The target is a KANL3/Tex30 alpha/beta hydrolase-like domain-containing protein from Clupeocephala, a large group of bony fishes. The sequence used here may be a single domain of it.

Target sequence: MDTFEEAAVKVPFEGKQLDAVLCVPASVTDVHTAVVLTHGAGGDMNFRHLLSLAHELSSNGFLCLRFTCKALNLAYRVRAYRAVWDYLKKLQKFTIKHIFVGGRSMGCRAAAALARQLVDQTEDSPQGVICLSFPLHPPGQPHAHRQRSEDLRGLPEDMSVLFVSGTEDNMCDKVLFAEMVKELKAQADVFWLQGGSHGLTVRGRSEDCVLHEVNLKVITWMRKQGA

The binder is a helical minibinder of 93 residues, starting from this sequence: LLEYLKKLREKMKDPAFRKEFASILEEVFFGNASDDEIKRRLKKLGLDPEEFYKLLNYGDKNGGFNLKLVESFKSPEGAKKFAELEEMVRKDQ

Here is the predicted structure of the unmutated complex.
Amino acid sequence: MDTFEEAAVKVPFEGKQLDAVLCVPASVTDVHTAVVLTHGAGGDMNFRHLLSLAHELSSNGFLCLRFTCKALNLAYRVRAYRAVWDYLKKLQKFTIKHIFVGGRSMGCRAAAALARQLVDQTEDSPQGVICLSFPLHPPGQPHAHRQRSEDLRGLPEDMSVLFVSGTEDNMCDKVLFAEMVKELKAQADVFWLQGGSHGLTVRGRSEDCVLHEVNLKVITWMRKQGA
Amino acid sequence: LLEYLKKLREKMKDPAFRKEFASILEEVFFGNASDDEIKRRLKKLGLDPEEFYKLLNYGDKNGGFNLKLVESFKSPEGAKKFAELEEMVRKDQ
Repeated sequence: MDTFEEAAVKVPFEGKQLDAVLCVPASVTDVHTAVVLTHGAGGDMNFRHLLSLAHELSSNGFLCLRFTCKALNLAYRVRAYRAVWDYLKKLQKFTIKHIFVGGRSMGCRAAAALARQLVDQTEDSPQGVICLSFPLHPPGQPHAHRQRSEDLRGLPEDMSVLFVSGTEDNMCDKVLFAEMVKELKAQADVFWLQGGSHGLTVRGRSEDCVLHEVNLKVITWMRKQGA
Repeated sequence: LLEYLKKLREKMKDPAFRKEFASILEEVFFGNASDDEIKRRLKKLGLDPEEFYKLLNYGDKNGGFNLKLVESFKSPEGAKKFAELEEMVRKDQ
């Protein structure tokens, strides 16, 4: 018996349609907490960690909406993310009370920027942001870390942020990351995947084991936030 | 992807190609790229834009690849680092 169900959906966006998948708990009448997720540069919504997390979230009673946006332009990806946010807010089948936005790598940057935009422009903002492998700095350019953390630094103190990052991630210098986290107004929690790469893989550990560890941390963290 | 890298290795012998491709990479990594413009620039270089997106996806998942890629196009001696990129992809197949 399946614990979740999936449906492919199309999200209207600037005269186009974004591919997305809505994942919900099986055999329920309502869901109160949703997570929106998107991928990194050049990828799609079916990256293994996003797919695995979406299924696990729905098996634990949450709605997950993941989407693909092939653009490389951050501002464009934020506008696409906003369209997906608006789509979710218009779903009448569920009484959504809590929304988390997130993603992997560049998807984290888009999610953080969306969250900041919503706080600045509306009265309706996410409860938290989920960052899988936040890319603090470009490859070989740790000095650019402040520019990439500006949106996170702009998030208010009542918003929560989870970081799940690998200790061996060469786009996330641990010292600079720790300094950035200390300067956030938002309530930040950091889970370091020991030996983890930017792809959240660990040499010598099975992919399934690593996926389970990551998913458990996300779900446990979300429940602590009152989800 | 291997065939795309082999094509890049041959084309990088031209300094004008190296300069333009490095510029494309920089705009992409800083998030300021216009996708239509990047695709136009890639086609003008004789490159398949779809393969470029696969290249970025590979680098996003494989540590160290993006750094070596960027460094390969910064200097005329980049061929050494480019051979390493091809080997990383070959080993993953």

The site on the target is built mostly from loops. It includes a glycine-rich stretch from Gly40 to Gly43, with Phe47 just beyond, and a loop running from Lys70 to Leu74. Arg104, Ser105 and His198 supply polar side chains, and a further patch extends from Pro138 to Arg148. The binder meets this surface with helices 2 to 5 and their connecting loops.

Every structure and binding outcome below comes from computation, and none has been measured. Each candidate makes one substitution in the working design, meaning the best design so far, and is compared with it.

## Candidate 1: K61R

The substitution K61R, in binder helix 4, is predicted to be strongly deleterious. Lys61 rests against target Phe47. Arginine keeps that contact and adds a main-chain hydrogen bond with target Gly199, but elsewhere binder Gly31 loses its main-chain bond with target Leu74. The local gain may come at the cost of a poorer fit in another part of the interface. The starting sequence remains the working design.

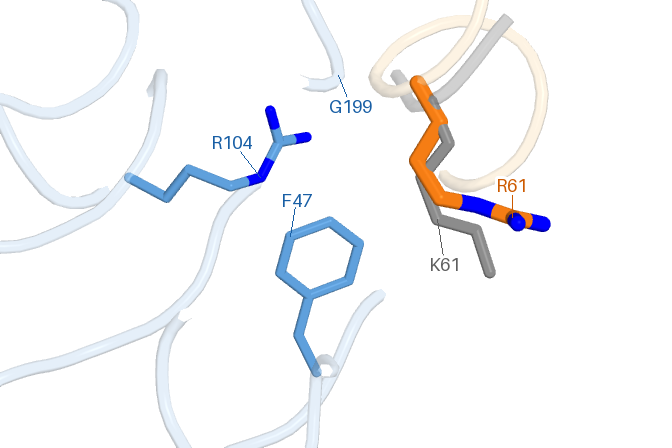
K61R near target Phe47, Arg104 and Gly199, with the old side chain in gray, the new one in orange and target residues in blue. Each close-up shows one of several predicted models, with close polar atoms joined by dashes; the text counts only contacts that most of the models share.

## Candidate 2: Y53R

With Y53R, also in helix 4, the binder is predicted to bind better. Tyr53 lies against target Leu72, whereas arginine reaches to target Gly42 and Lys70 and hydrogen-bonds to the backbone of target Gly43 and Lys70. Loops often leave carbonyl oxygens exposed, and arginine's long, donor-tipped side chain suits them, which may explain the gain. Y53R enters the working design.

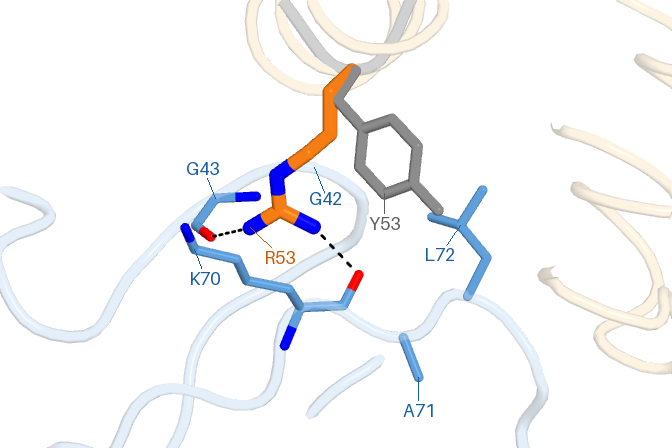
Y53R with target Gly42, Gly43, Lys70, Ala71 and Leu72.

## Candidate 3: L67Q

The candidate carrying L67Q, in helix 5, is expected to be a much weaker binder. Both leucine and glutamine touch target Pro139. However, binder Phe29 loses its contact with that proline and its backbone hydrogen bond to target Arg148, and binder Phe30 parts from target Gln141. Binder Phe52 newly meets target Leu72. A polar amide in place of leucine plausibly unsettles the packing around the proline, and Leu67 stays.

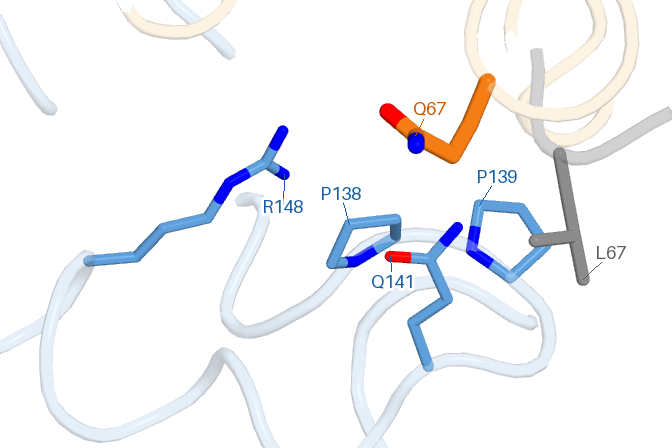
L67Q near target Pro138, Pro139, Gln141 and Arg148, with the old binder overlaid on the new pose.

## Candidate 4: K61R

Made in the working design that now contains Arg53, K61R is predicted to be neutral. Arginine sits against target Phe47 as lysine does, and this time the bond between binder Gly31 and target Leu74 is not lost. The effect of a substitution can thus depend on the sequence around it. With nothing gained, Lys61 is kept.

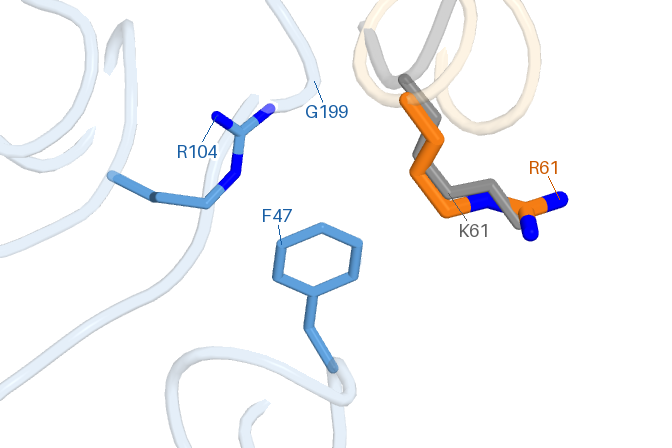
K61R alongside target Phe47, Arg104 and Gly199.

## Candidate 5: M12R

M12R, in helix 1, gives a candidate predicted to bind far worse. Neither methionine nor arginine makes a lasting contact with the target, so the contacts do not explain the result. One possibility is that the new charge disturbs the binder's own fold. Met12 is retained.

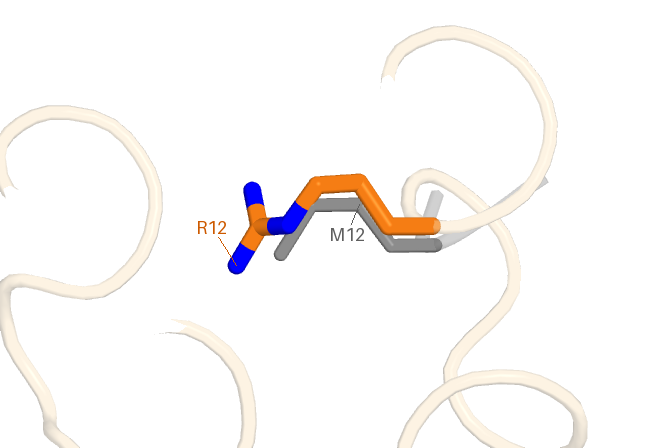
M12R, with no target residue near enough to be drawn.

## Candidate 6: N57R

In helix 4, N57R is predicted to be highly deleterious. Asn57 lies against target Gly42, and arginine touches both Gly42 and Gly43, but the binder shifts on the target. Binder Asp35 gains contact with target Tyr76, and binder Ile38 with target Leu72 and Asn73. Meanwhile binder Phe29 lets go of target Pro139 and Arg148, and binder Phe30 of target Gln141. There may be too little room for arginine against the glycine-rich loop, and the substitution is dropped.

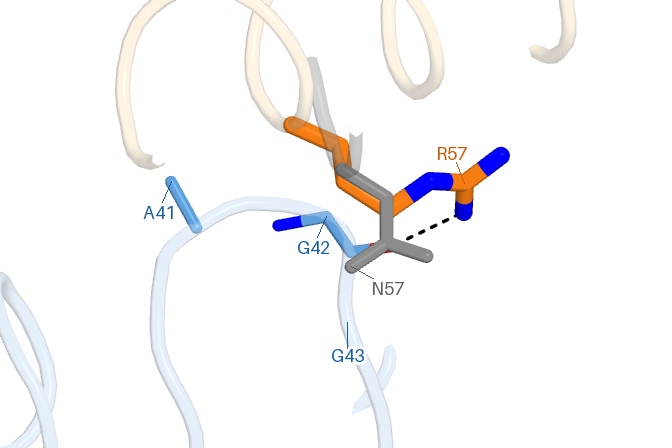
N57R beside target Ala41, Gly42 and Gly43.

## Candidate 7: F30L

With F30L, in helix 2, the design is expected to be a far weaker binder. Phe30 nestles against target Pro138, Gln141 and Ala144, while leucine only grazes target Arg109 and Gln147. Neighboring binder Phe29 also loses target Pro139. New backbone hydrogen bonds, from binder Gly31 to target Asn73 and from binder Lys61 to target Gly199, do not compensate. Leucine may retain enough bulk to disturb its neighbor without reproducing the ring's contacts. The working design is unchanged.

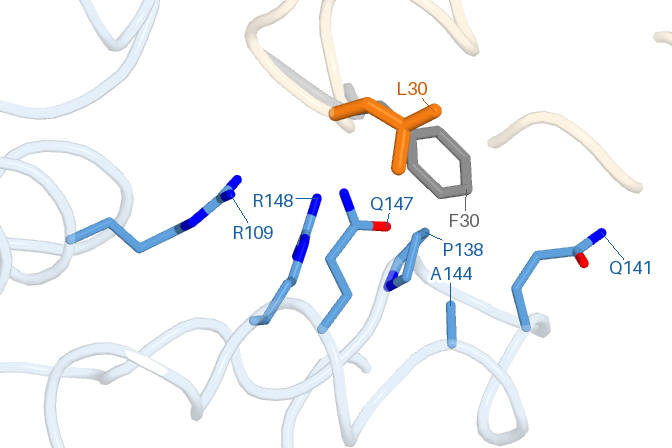
F30L among target Arg109, Pro138, Gln141, Ala144 and Gln147.

## Candidate 8: D35E

D35E, in helix 3, is predicted to be deleterious. Asp35 fits against target Ala71 and Leu72 and hydrogen-bonds to the backbone of target Leu72 and Asn73. Glutamate keeps only the contact with Ala71. Since the charge is the same, the likely cause is length: an extra methylene carries the carboxylate past the backbone amides. Asp35 stays.

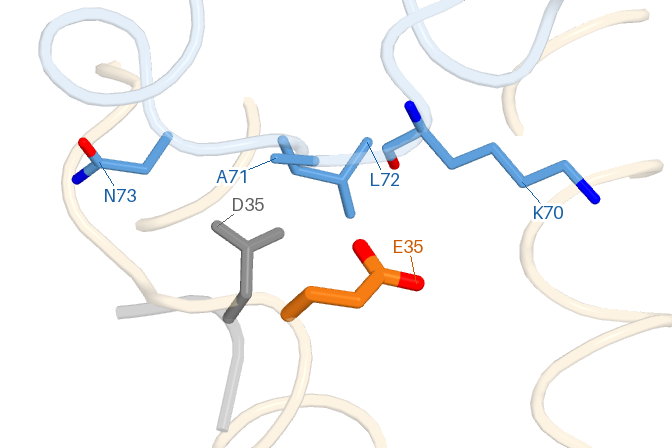
D35E at the target loop from Lys70 to Asn73.

## Candidate 9: F29I

The binder with F29I, in helix 2, is predicted to bind worse. Phe29 leans on target Pro139, and its backbone hydrogen-bonds to target Arg148. Isoleucine makes only glancing contact with target Pro138 and Arg148. Aromatic rings pair well with proline, and a shorter, beta-branched side chain probably lacks the reach. Phe29 is kept.

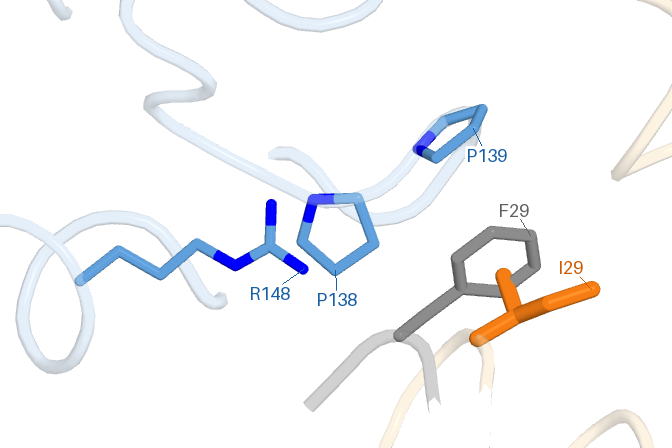
F29I near target Pro138, Pro139 and Arg148.

## Candidate 10: F30S

F30S, in helix 2, is predicted to be beneficial. Serine gives up the ring's contacts with target Pro138, Gln141 and Ala144 and just brushes target Arg109. Elsewhere, binder Lys61 gains a main-chain hydrogen bond with target Gly199.

F30L also loses the ring and gains that bond, with the opposite outcome, so neither change alone explains the improvement. A small polar residue may simply let the binder settle more easily than a bulky hydrophobic one does. F30S joins Y53R in the working design.

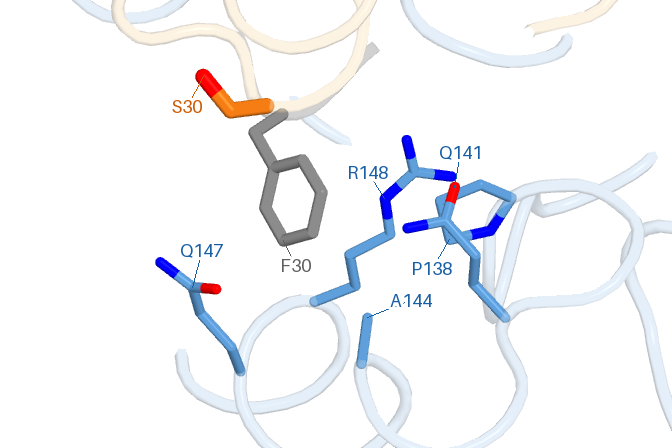
F30S with target Pro138, Gln141, Ala144, Gln147 and Arg148.

## Candidate 11: D60L

D60L, in helix 4, is expected to make a much weaker binder. In the working design, Asp60 forms a salt bridge and a backbone hydrogen bond with target Arg104, and also hydrogen-bonds to target Ser105 and His198. Leucine exchanges this network for a contact with target Met171, while binder Leu56 trades target Leu72 for target Ala41. A hydrophobic side chain presumably leaves the target's polar groups without a partner. Asp60 is retained.

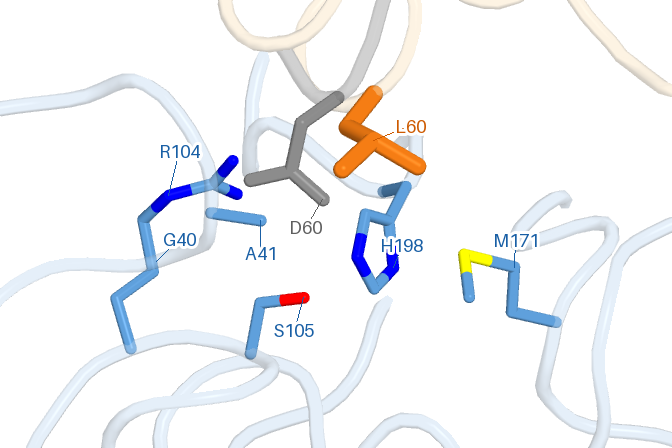
D60L among target Ala41, Arg104, Ser105, Met171 and His198.

## Candidate 12: D60H

At the same position, D60H is predicted to be severely deleterious. Histidine makes none of aspartate's bonds and only skims target His198 and Gly199. Binder Leu56 comes away from target Leu72, and binder Lys61 loses its bond with target Gly199, though the backbone of binder Ser30 gains one to target Arg109. Taken with D60L, this suggests that polarity alone is insufficient and that the site favors a compact, negatively charged group. The substitution is not kept.

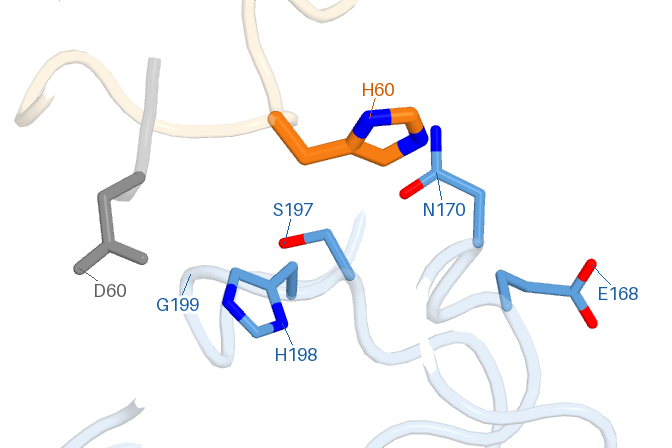
D60H near target Glu168, Asn170, Ser197, His198 and Gly199, with the old binder overlaid on the new pose.

## Candidate 13: D35I

With D35I, in helix 3, the candidate is predicted to bind far worse. Isoleucine cannot make aspartate's hydrogen bonds to the backbone of target Leu72 and Asn73, and it hardly reaches target Lys70, Ala71 and Leu72. The losses spread: binder Ala33 no longer bonds to target Asn73, binder Arg53 no longer lies against target Lys70, and binder Asp60 loses its bond to target His198. Asp35 appears to anchor the binder on this loop, and it remains in place.

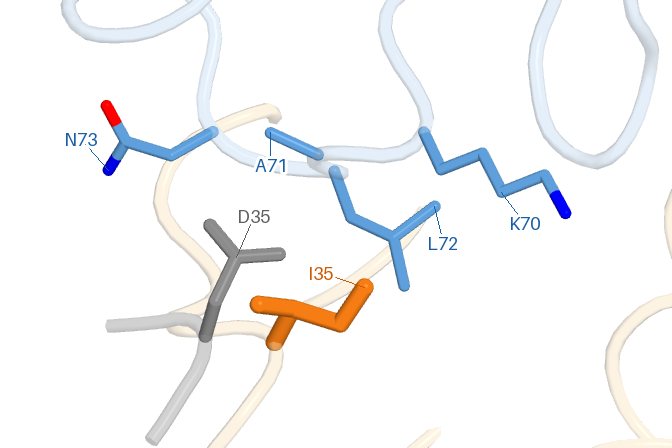
D35I beside target Lys70, Ala71, Leu72 and Asn73.

## Candidate 14: N66V

N66V, in the loop before helix 5, is predicted to be neutral. Asparagine and valine both rest on target Pro139, and no other contact changes. The amide makes no hydrogen bond to the target, which may be why a nonpolar residue of similar size serves about as well. The working design keeps Asn66.

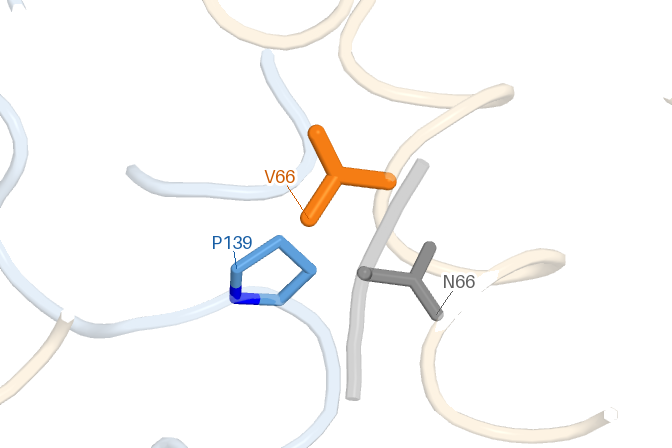
N66V next to target Pro139.

## Candidate 15: A33S

The candidate with A33S, in the loop between helices 2 and 3, is predicted to bind about as well as the working design. Either residue hydrogen-bonds to target Asn73 through its backbone, so the added hydroxyl probably matters little. Binder Arg53 loses its packing against target Lys70, and binder Lys61 its bond with target Gly199, without evident cost. Ala33 stays.

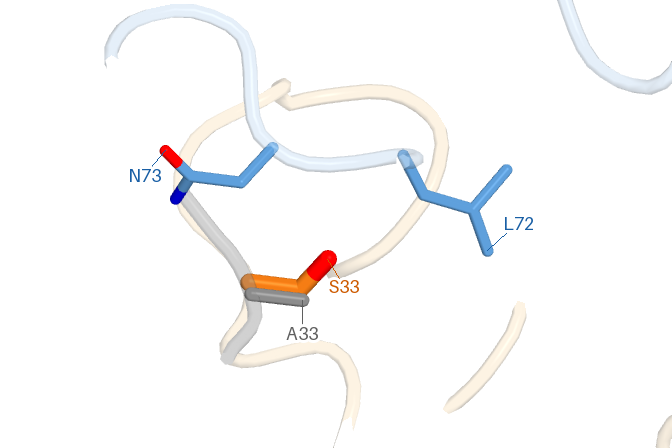
A33S near target Leu72 and Asn73.

## Candidate 16: N57A

For N57A, in helix 4, the predicted effect is neutral. Asn57 touches target Gly42 and Gly43 in the working design, and alanine keeps the contact with Gly42 alone. Trimming a side chain in this way shows how much its outer atoms contribute, and here the amide seems to add little. The substitution is not carried forward.

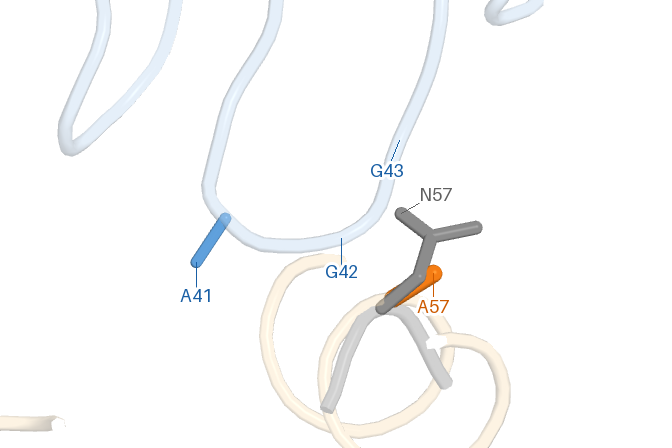
N57A with target Ala41, Gly42 and Gly43.

## Candidate 17: N57Q

N57Q yields what is expected to be a much weaker binder. Glutamine touches target Gly42 and Gly43 just as asparagine does, but binder Leu56 loses target Leu72, while the backbone of binder Ser30 gains a hydrogen bond to target Arg109. With alanine tolerated and both glutamine and arginine strongly disfavored, the likeliest reading is that longer side chains crowd the glycine-rich loop. Asn57 is kept.

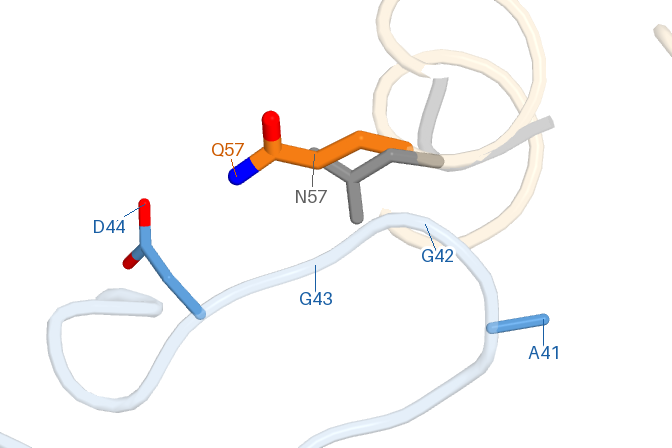
N57Q beside target Ala41, Gly42, Gly43 and Asp44.

## The final design

The best design overall is candidate 10, which carries Y53R and F30S. It is predicted to bind better than the starting design, and its interface is modelled with confidence.

Final sequence: LLEYLKKLREKMKDPAFRKEFASILEEVFSGNASDDEIKRRLKKLGLDPEEFRKLLNYGDKNGGFNLKLVESFKSPEGAKKFAELEEMVRKDQ

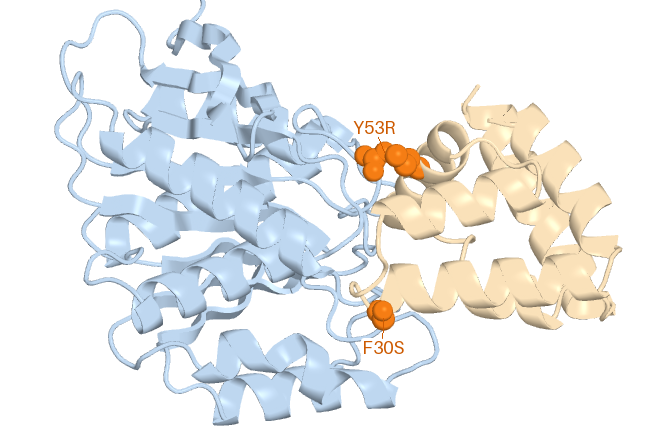
The whole final complex, with the target in pale blue, the binder in pale orange and the Y53R and F30S side chains as orange spheres.

## What this target wants from a binder

The predictions favor a pair of aspartate anchors. Binder Asp60 engages target Arg104, Ser105 and His198, and neither leucine nor histidine replaces it. Binder Asp35 holds the backbone of target Leu72 and Asn73, where even glutamate is disfavored. Around that anchor, the binder's main chain from Gly31 to Ala33 hydrogen-bonds to target Asn73 and Leu74, while the hydrophobic binder residues Val28 and Leu56 cover target Leu72.

Facing the target's glycine-rich loop, the predictions favor arginine over tyrosine at binder position 53, although in the final model it lies close to the like charge of target Lys70 and no longer shows its earlier hydrogen bonds. Binder position 57 is best kept short, as asparagine or alanine. In helix 2, phenylalanine is preferred to isoleucine at position 29, and serine to either phenylalanine or leucine at position 30. Binder Lys61 covers target Phe47, and arginine there is neutral at best. Binder positions 33 and 66 tolerate serine and valine, respectively.

For predicted binding, the changes to avoid in the binder are replacing either aspartate anchor, lengthening residue 57, and exchanging the hydrophobic Leu67 or Met12 for glutamine or arginine, respectively, even though neither steadily contacts the target in the final model.